Interviewer: What is the target, and where is the site?

Designer: It is a DUF1610 domain-containing protein from Thermoprotei, possibly a single domain of it. The site is mostly loops, with some strand and helix residues. All structures and outcomes here are computed predictions, untested by experiment.

Interviewer: The target sequence is: MVSLVGVNASGHEGWIRFYCIICHKKMLVGNEPIYYCPKCAQTRGAYFCLADYKKVKGKCPFCDTELQLYL

The starting binder, an antibody Fv, is: VH: EVQLVESGGGVVQPGRSLRLSCAASGFTFSESVMHWVRQAPGKGPEWVAVIGPKPWARHSADSVKGRFTISRDNSFNTLYLQMNSLGPEDTAVYYCARSTVTLRSIDDYDFDFFWGQGTLVTVSS VL: QSVLTQPPSVSGAPGQRVTISCTGSSSNLGDDSNVHWYQQLPGRAPKLLIFDNDKRPSGVPDRFSGSKSGTSASLAITGLQTEDEAYYYCQSVEDSTSDLVFGGGTKVTVL

Modelled complex:
């Protein structure tokens, strides 16, 4: 496995902690729901907290793909 | 019924190594987030490490970084903790634990943090 | 030296209300933190009692409740019963490391 480059730029810390792209909340895998865009997550850091998942109505604001639960 | 059964604890001399195992059943282990948490006698718990479903996604406490390695074998439903360079400060009951988040609705979720029964590690000269 | 600070003990008579405080910092018990509480009966592993500050898992009596304000969290037990005699621990996540961090525990004694 490759070490991650630029924690804030990629929106996550070692695939165990993620930043919401909208509100910048820090989210720990297994501690709260984390959503992601399967098309935009790696290129844009498109991860979302539950609150902002609701605000975008479950769809990626960049590409309109349905957001998926990370874990 | 969810079960987590730790094994591999015992009495070891300082500087030695020990590997703990945690046998999991009653849930889809390969999709789970797993932890090791330890509790020294008479003290509160101390988190040791977490590992995601992908075995390379892991993080450990600074107090054990470089000495302890969390790992998993999803084909055998087993979580491991390799402990090297043990000292007296590592004496504790070691628990494996599963954390889960399950959505009930768009606004609501369940959380669980399920602990095994623990295995005692004593580091004594 | 627990990261989160709890009183070492509290006591109450049966039927009374007791509260347990849990104090941290803005980096581990701030506005966005999720605080969990665990009950540890003598000789047993801890068990989740309250999650996400104030939510009860299925099977936990409603006499247990949680709250959070500022950099402090509180667990309340109303209608105290003899089986509530146990250690109680709070837990959150440290922002800078993603470490789970626990309190040192509070022993509840039922008089």
């Amino acid at each position: 496995m490759v070490s991650l480059v630029g924690v804030n730029a990629s929106g996550h810390e070692g695939w165990i902690r993620f930043y919401c792209i909208i509100c910048h909340k820090k989210m720990l895998v297994g501690n709260e729901p984390i959503y992601y865009c399967p098309k935009c997550a790696q290129t844009r850091g498109a991860y979302f907290c539950l609150a902002d998942y609701k605000k975008v109505k479950g769809k990626c604001p960049f590409c309109d793909t349905e957001l998926q639960l990370y874990l | 019924e969810v079960q987590l059964v730790e094994s591999g604890g015992g009495v070891v001399q300082p500087g030695r190594s020990l590997r703990l195992s945690c046998a999991a059943s009653g849930f889809t282990f390969s999709e789970s987030v797993m932890h090791w948490v330890r509790q020294a006698p008479g003290k509160g718990p101390e988190w040791v490490a977490v590992i995601g479903p992908k075995p390379w996604a892991r993080h450990s406490a600074d107090s054990v970084k470089g000495r302890f390695t969390i790992s998993r074998d999803n084909s055998f439903n087993t979580l491991y903790l390799q402990m090297n360079s043990l000292g007296p400060e590592d004496t504790a009951v070691y628990y494996c634990a599963r954390s889960t988040v399950t959505l009930r609705s768009i606004d609501d979720y369940d959380f669980d943090f399920f602990w095994g029964q623990g295995t005692l590690v004593t580091v004594s000269s | 030296q627990s990261v989160l600070t709890q009183p070492p003990s509290v006591s109450g008579a049966p039927g009374q209300r007791v509260t347990i405080s849990c104090t941290g910092s803005s980096s581990n018990l701030g506005d966005d933190s999720n605080v969990h509480w665990y009950q540890q009966l003598p000789g047993r592993a801890p068990k989740l009692l309250i999650f996400d500050n104030d939510k009860r898992p299925s099977g936990v009596p409603d006499r247990f409740s949680g709250s959070k304000s500022g950099t402090s969290a509180s667990l309340a037990i109303t209608g105290l019963q003899t089986e509530d005699e146990a250690y109680y621990y709070c837990q959150s996540v440290e922002d800078s490391t993603s470490d789970l961090v626990f309190g040192g525990g509070t022993k509840v004694t039922v008089l």

Numbering is sequential along each chain. Is heavy-chain A57S + light-chain D99E predicted to sacrifice binding strength?

Designer: No, predicted strength improves. The starting antibody cannot be placed reliably on the target, whereas this design rests heavy-chain S57, in CDR-H2, against target W15. Light-chain E99, in CDR-L3, makes no lasting contact. Neither substitution can be credited alone, and both enter the incumbent, the best design so far, on which the next is built and judged.

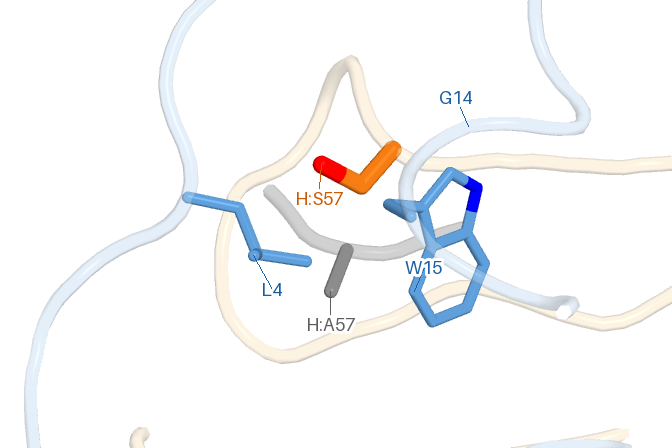
Heavy-chain A57S near target G14 and W15, with the old side chain gray, the new orange and target residues blue. These views use one predicted model apiece and draw its polar contacts as dashes; only those that persist from model to model count as bonds in the text.

Interviewer: Does heavy-chain L103Q improve complementarity with the target?

Designer: Yes, predicted binding improves greatly, and the substitution is kept. This CDR-H3 leucine lies against target Y35 and L69. Glutamine still packs against Y35 and also hydrogen-bonds to it, suggesting that the tyrosine rewards a polar partner.

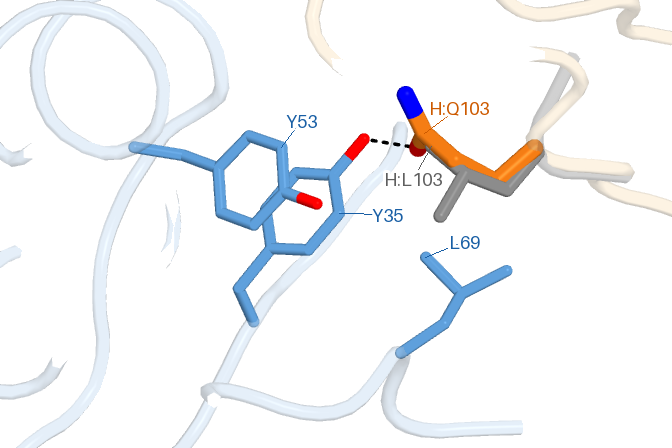
Heavy-chain L103Q with target Y35, Y53 and L69.

Interviewer: Is light-chain Q91P favourable or unfavourable for binding?

Designer: Strongly unfavourable in the model. The CDR-L3 glutamine hydrogen-bonds to target N31, and with proline no reliable binding arrangement emerges. Proline lacks the side-chain amide and may also distort the loop.

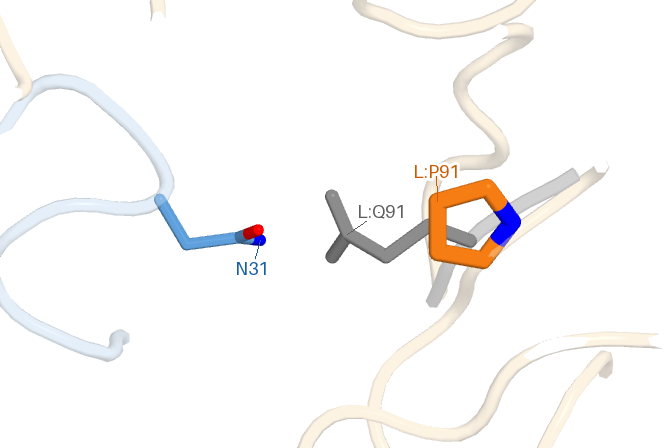
Light-chain Q91P, overlaid on the earlier design's pose, beside target N31.

Interviewer: Does heavy-chain I106G + light-chain S98G sacrifice binding strength?

Designer: Yes, much of the predicted strength goes. Heavy-chain I106 sits against target Y53 and K57, while light-chain S98 grazes target R17 and L28. With both side chains gone, the pose becomes uncertain. Lost packing or looser CDR3 loops could be responsible.

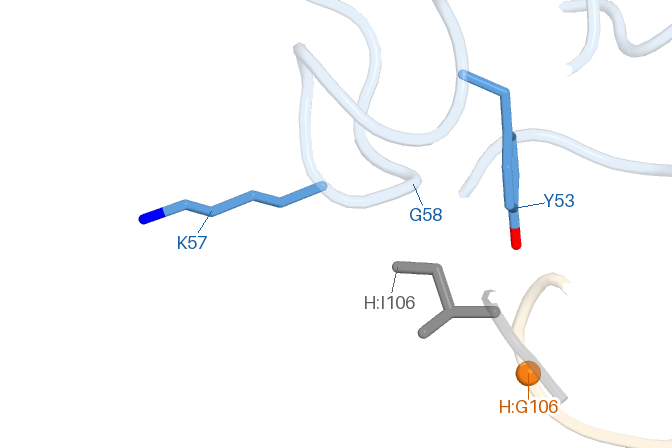
Heavy-chain I106G with target Y53, K57 and G58.

Interviewer: Does heavy-chain Q103R make a better fit?

Designer: No, modelled binding worsens. Arginine hydrogen-bonds to target Y53 instead of Y35. Heavy-chain V101 gains contact with target E32, but heavy-chain H59 leaves target E13. The longer, charged side chain seems less suited to Y35, so glutamine stays.

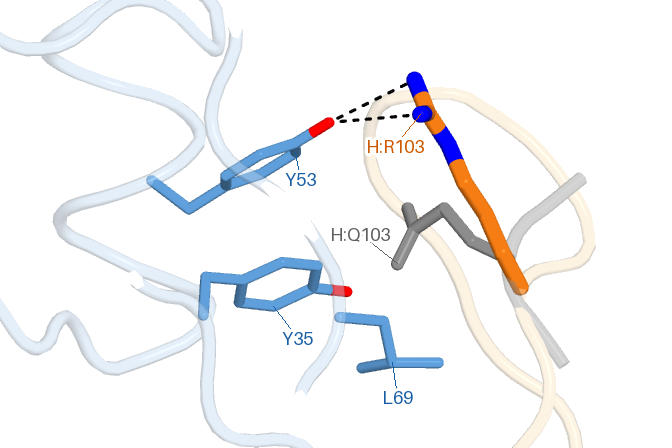
Heavy-chain Q103R among target Y35, Y53 and L69.

Interviewer: Is light-chain P57R favourable or unfavourable?

Designer: Favourable, by prediction, and it joins the incumbent. Neither residue at this CDR-L2 position touches the target consistently, and heavy-chain S99 loses its hydrogen bond to the backbone of target G30. The contacts do not explain the gain.

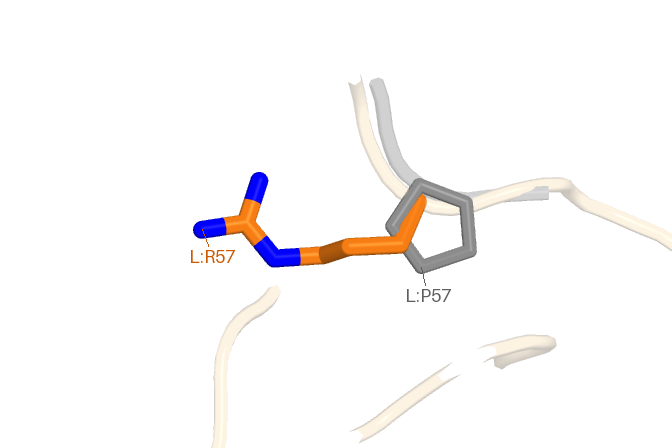
Light-chain P57R, with no target residue close enough to draw.

Interviewer: Does light-chain L100Y cost binding strength?

Designer: Yes, the computed loss is large. The CDR-L3 leucine packs against target N31. Tyrosine reaches target G30 as well and hydrogen-bonds to the V29 backbone, but the backbone of heavy-chain R58 loses its hydrogen bond to target W15. Accommodating the ring may shift the target.

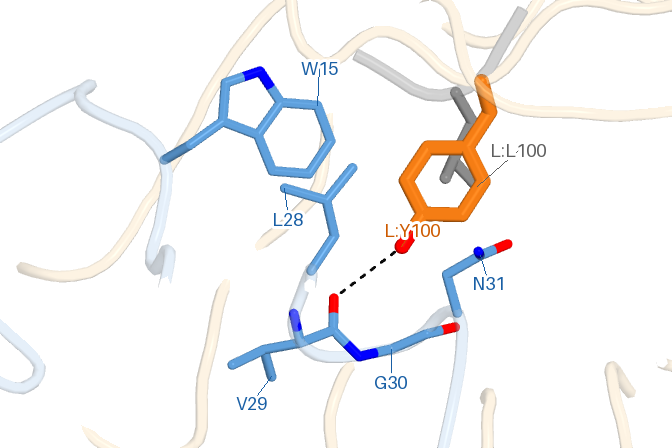
Light-chain L100Y with target W15, V29, G30 and N31.

Interviewer: Does heavy-chain Y109Q + heavy-chain F113G improve complementarity?

Designer: No, predicted binding is far worse. In CDR-H3, Y109 covers target P33 and L50, and F113 brushes target G30. Without these rings, the model finds no dependable pose. Those nonpolar target residues plausibly prefer an aromatic partner, though the two substitutions cannot be separated.

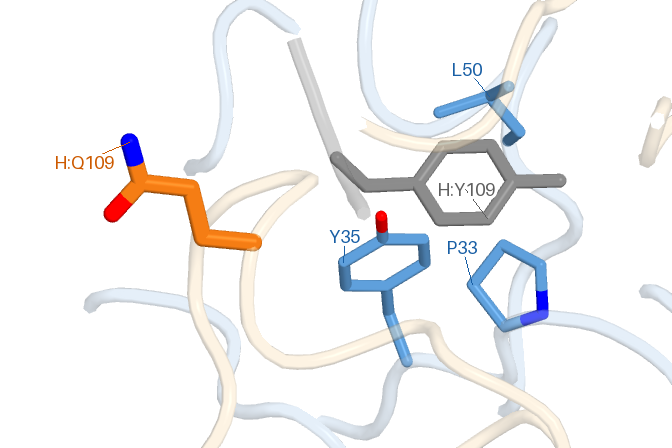
Heavy-chain Y109Q, overlaid on the earlier design's pose, with target P33, Y35 and L50.

Interviewer: Is heavy-chain D107G favourable or unfavourable?

Designer: Very unfavourable, as modelled. The CDR-H3 aspartate only grazes target K54, and glycine lightly touches target L50, Y53 and K54. Farther away, heavy-chain V50, S57 and R58 lose their interactions with target W15, although contacts form with target I16 and G30. Added flexibility may change how the antibody sits.

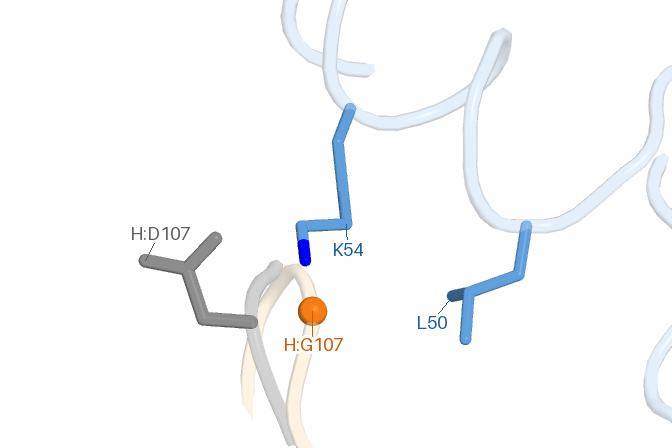
Heavy-chain D107G beside target L50 and K54.

Interviewer: Does light-chain Q91H sacrifice binding strength?

Designer: Yes, predicted strength falls sharply. The hydrogen bond to target N31 gives way to a faint touch, and heavy-chain R58 loses its bond to target W15. Taken with proline, this suggests that the reach and geometry of glutamine's amide matter.

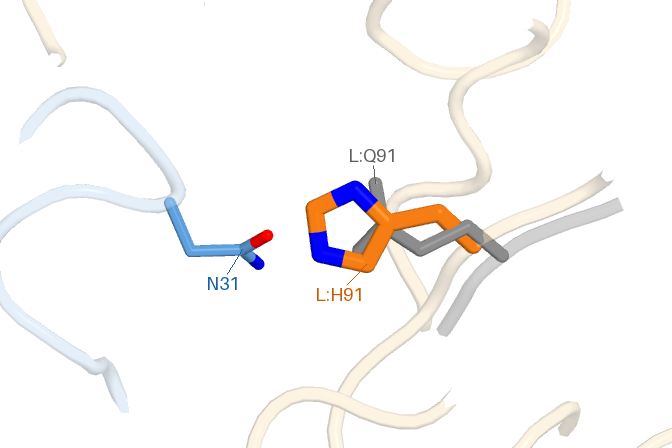
Light-chain Q91H beside target N31.

Interviewer: Does heavy-chain F111I improve the fit?

Designer: No, computed binding worsens greatly. The CDR-H3 phenylalanine lies against target G30 and N31, whereas isoleucine merely skims G30 through P33. A flat ring probably suits that loop better. Heavy-chain R58 loses its bond to target W15, and gains elsewhere, including a salt bridge from heavy-chain D107 to target K54, do not compensate.

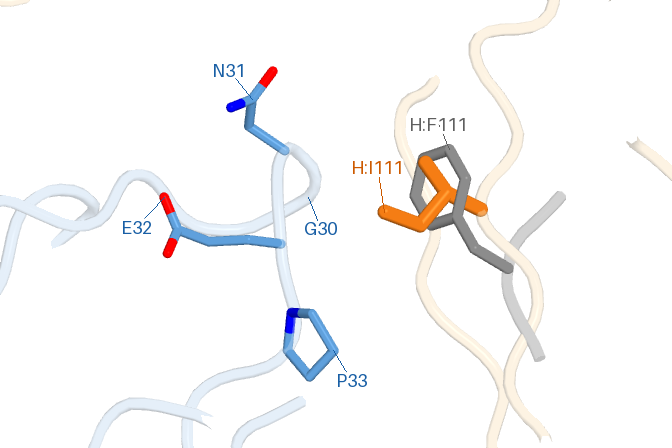
Heavy-chain F111I along target G30, N31, E32 and P33.

Interviewer: Is light-chain N34S favourable or unfavourable?

Designer: The prediction is strongly unfavourable. The CDR-L1 asparagine hydrogen-bonds to target K25 and packs against E32. Serine, probably too short for either, just brushes target N31. Light-chain D95 also loses its packing against target K26, and heavy-chain R58 its bond to target W15.

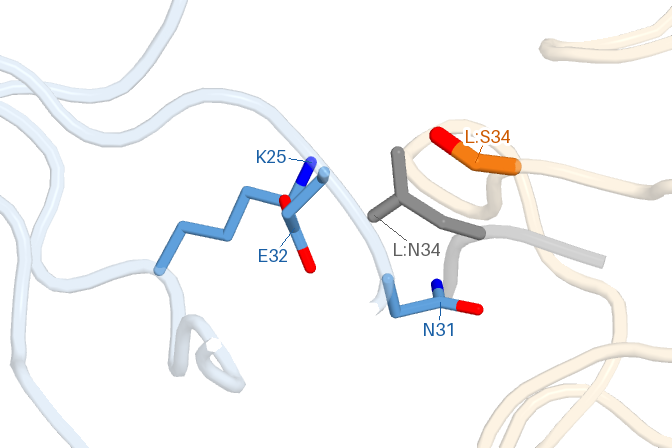
Light-chain N34S with target K25, N31 and E32.

Interviewer: Does heavy-chain S57G + heavy-chain F113N give up binding strength?

Designer: Yes, a great deal in the model. Glycine scarcely reaches target W15, and neighbouring heavy-chain R58 loses its bond there. Asparagine, like phenylalanine, only grazes target G30. Other heavy-chain residues gain contacts with target I16 and G30. A looser hold on W15 is a plausible cause, but either substitution could contribute.

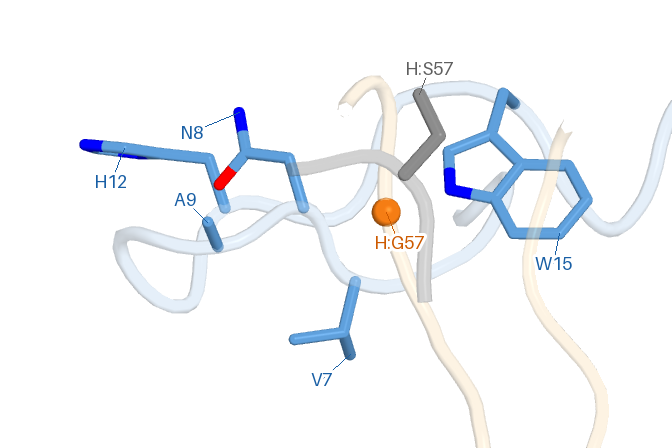
Heavy-chain S57G near target residues including H12 and W15.

Interviewer: Does heavy-chain S99Y improve complementarity?

Designer: No, predicted binding worsens. The CDR-H3 serine contacts target G30. Tyrosine adds target N31 and E32, bonding to the latter's backbone, and more hydrogen bonds form elsewhere. However, heavy-chain V33, Y109 and F111 lose packing against target V29, P33 and G30, respectively. The bulky ring seems to displace useful contacts.

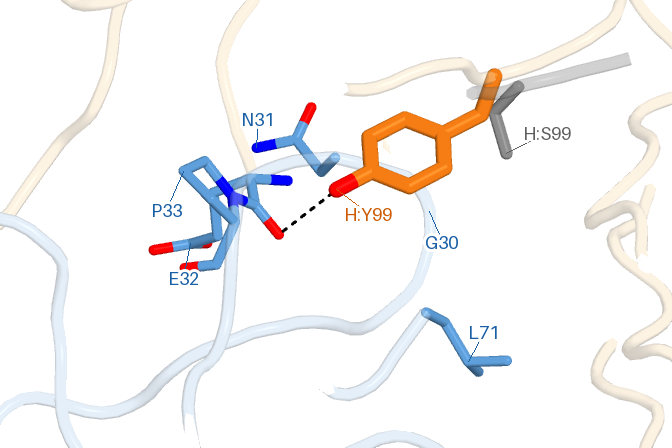
Heavy-chain S99Y with target G30 through P33 and L71.

Interviewer: Is heavy-chain Q103L favourable or unfavourable?

Designer: Highly unfavourable, by prediction. In the incumbent, glutamine hydrogen-bonds to target Y35 and packs against Y35, Y53 and L69. Leucine retains only L69, and heavy-chain R58 loses its bond to target W15. The reversal supports the earlier preference for glutamine.

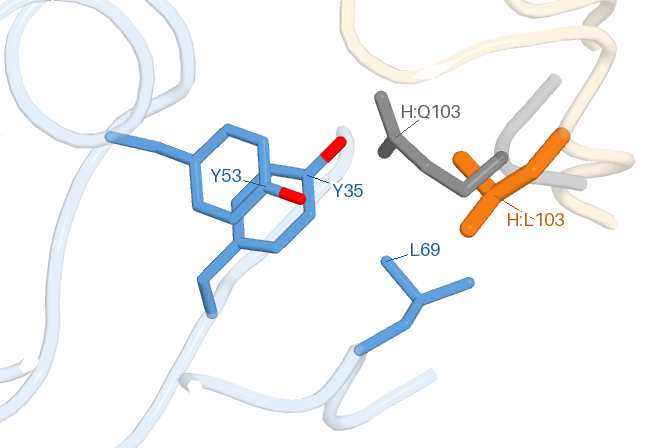
Heavy-chain Q103L with target Y35, Y53 and L69.

Interviewer: Does heavy-chain S57R + light-chain S96Q sacrifice binding strength?

Designer: No, modelled strength improves, and both are carried forward. Arginine maintains the packing against target W15, while the CDR-L3 glutamine, like serine, hardly touches target R17. Light-chain H36 gains packing against target N31. Arginine can pair well with a tryptophan ring, but its share of the gain is unknown.

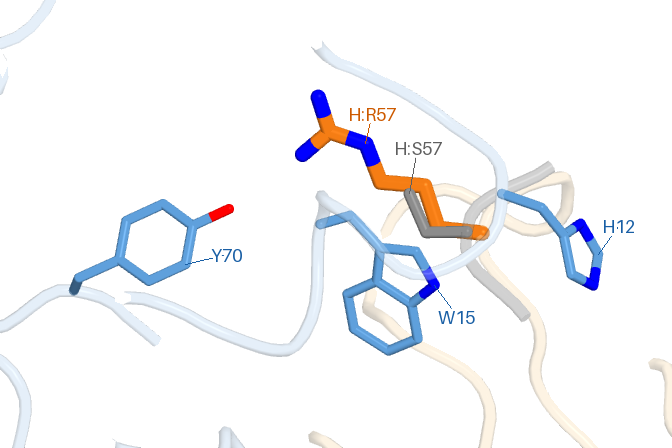
Heavy-chain S57R with target H12, W15 and Y70.

Interviewer: Does heavy-chain R57A improve the fit?

Designer: No, predicted binding worsens, so arginine stays. Alanine still contacts target W15, though presumably over less surface, and light-chain D32 loses its hydrogen bond to the backbone of target K26. This favours arginine over alanine without settling how it compares with serine.

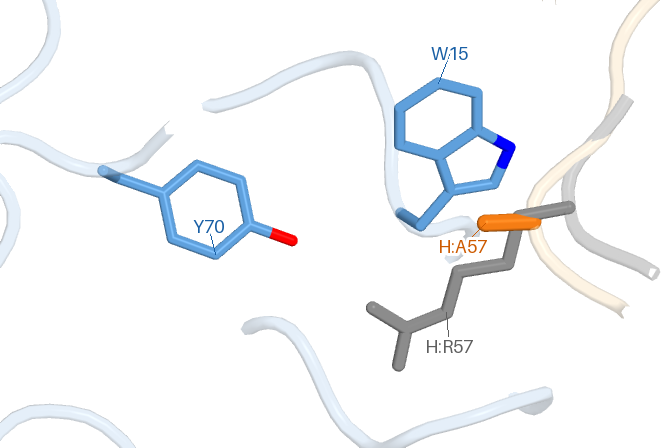
Heavy-chain R57A beside target W15 and Y70.

Interviewer: Which design is best overall?

Designer: The one carrying heavy-chain A57R + L103Q and light-chain P57R + S96Q + D99E. It is predicted to bind far better than the start, with a confidently modelled interface.

Its sequence is: VH: EVQLVESGGGVVQPGRSLRLSCAASGFTFSESVMHWVRQAPGKGPEWVAVIGPKPWRRHSADSVKGRFTISRDNSFNTLYLQMNSLGPEDTAVYYCARSTVTQRSIDDYDFDFFWGQGTLVTVSS VL: QSVLTQPPSVSGAPGQRVTISCTGSSSNLGDDSNVHWYQQLPGRAPKLLIFDNDKRRSGVPDRFSGSKSGTSASLAITGLQTEDEAYYYCQSVEDQTSELVFGGGTKVTVL

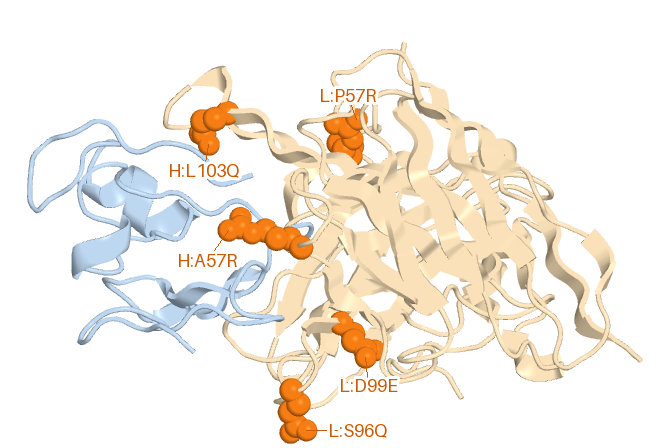
The final complex, with the target pale blue, the binder pale orange and side chains that differ from the start as orange spheres.

Interviewer: What does this target want from a binder?

Designer: The predictions favour well-placed amides: heavy-chain Q103 for target Y35, light-chain Q91 for target N31, and light-chain N34 for target K25. Around target G30 and N31, they favour an aromatic ring at heavy-chain 111, a small residue at heavy-chain 99 and leucine at light-chain 100. Heavy-chain I106 and Y109 appear to supply useful hydrophobic packing, though that evidence comes from paired substitutions.

At target W15, they favour arginine over alanine at heavy-chain 57 and an intact backbone hydrogen bond from heavy-chain R58, whose loss accompanies many of the large setbacks. They disfavour glycine or proline at the contact-loop positions tried, and extra bulk that gains local contacts at the expense of established ones.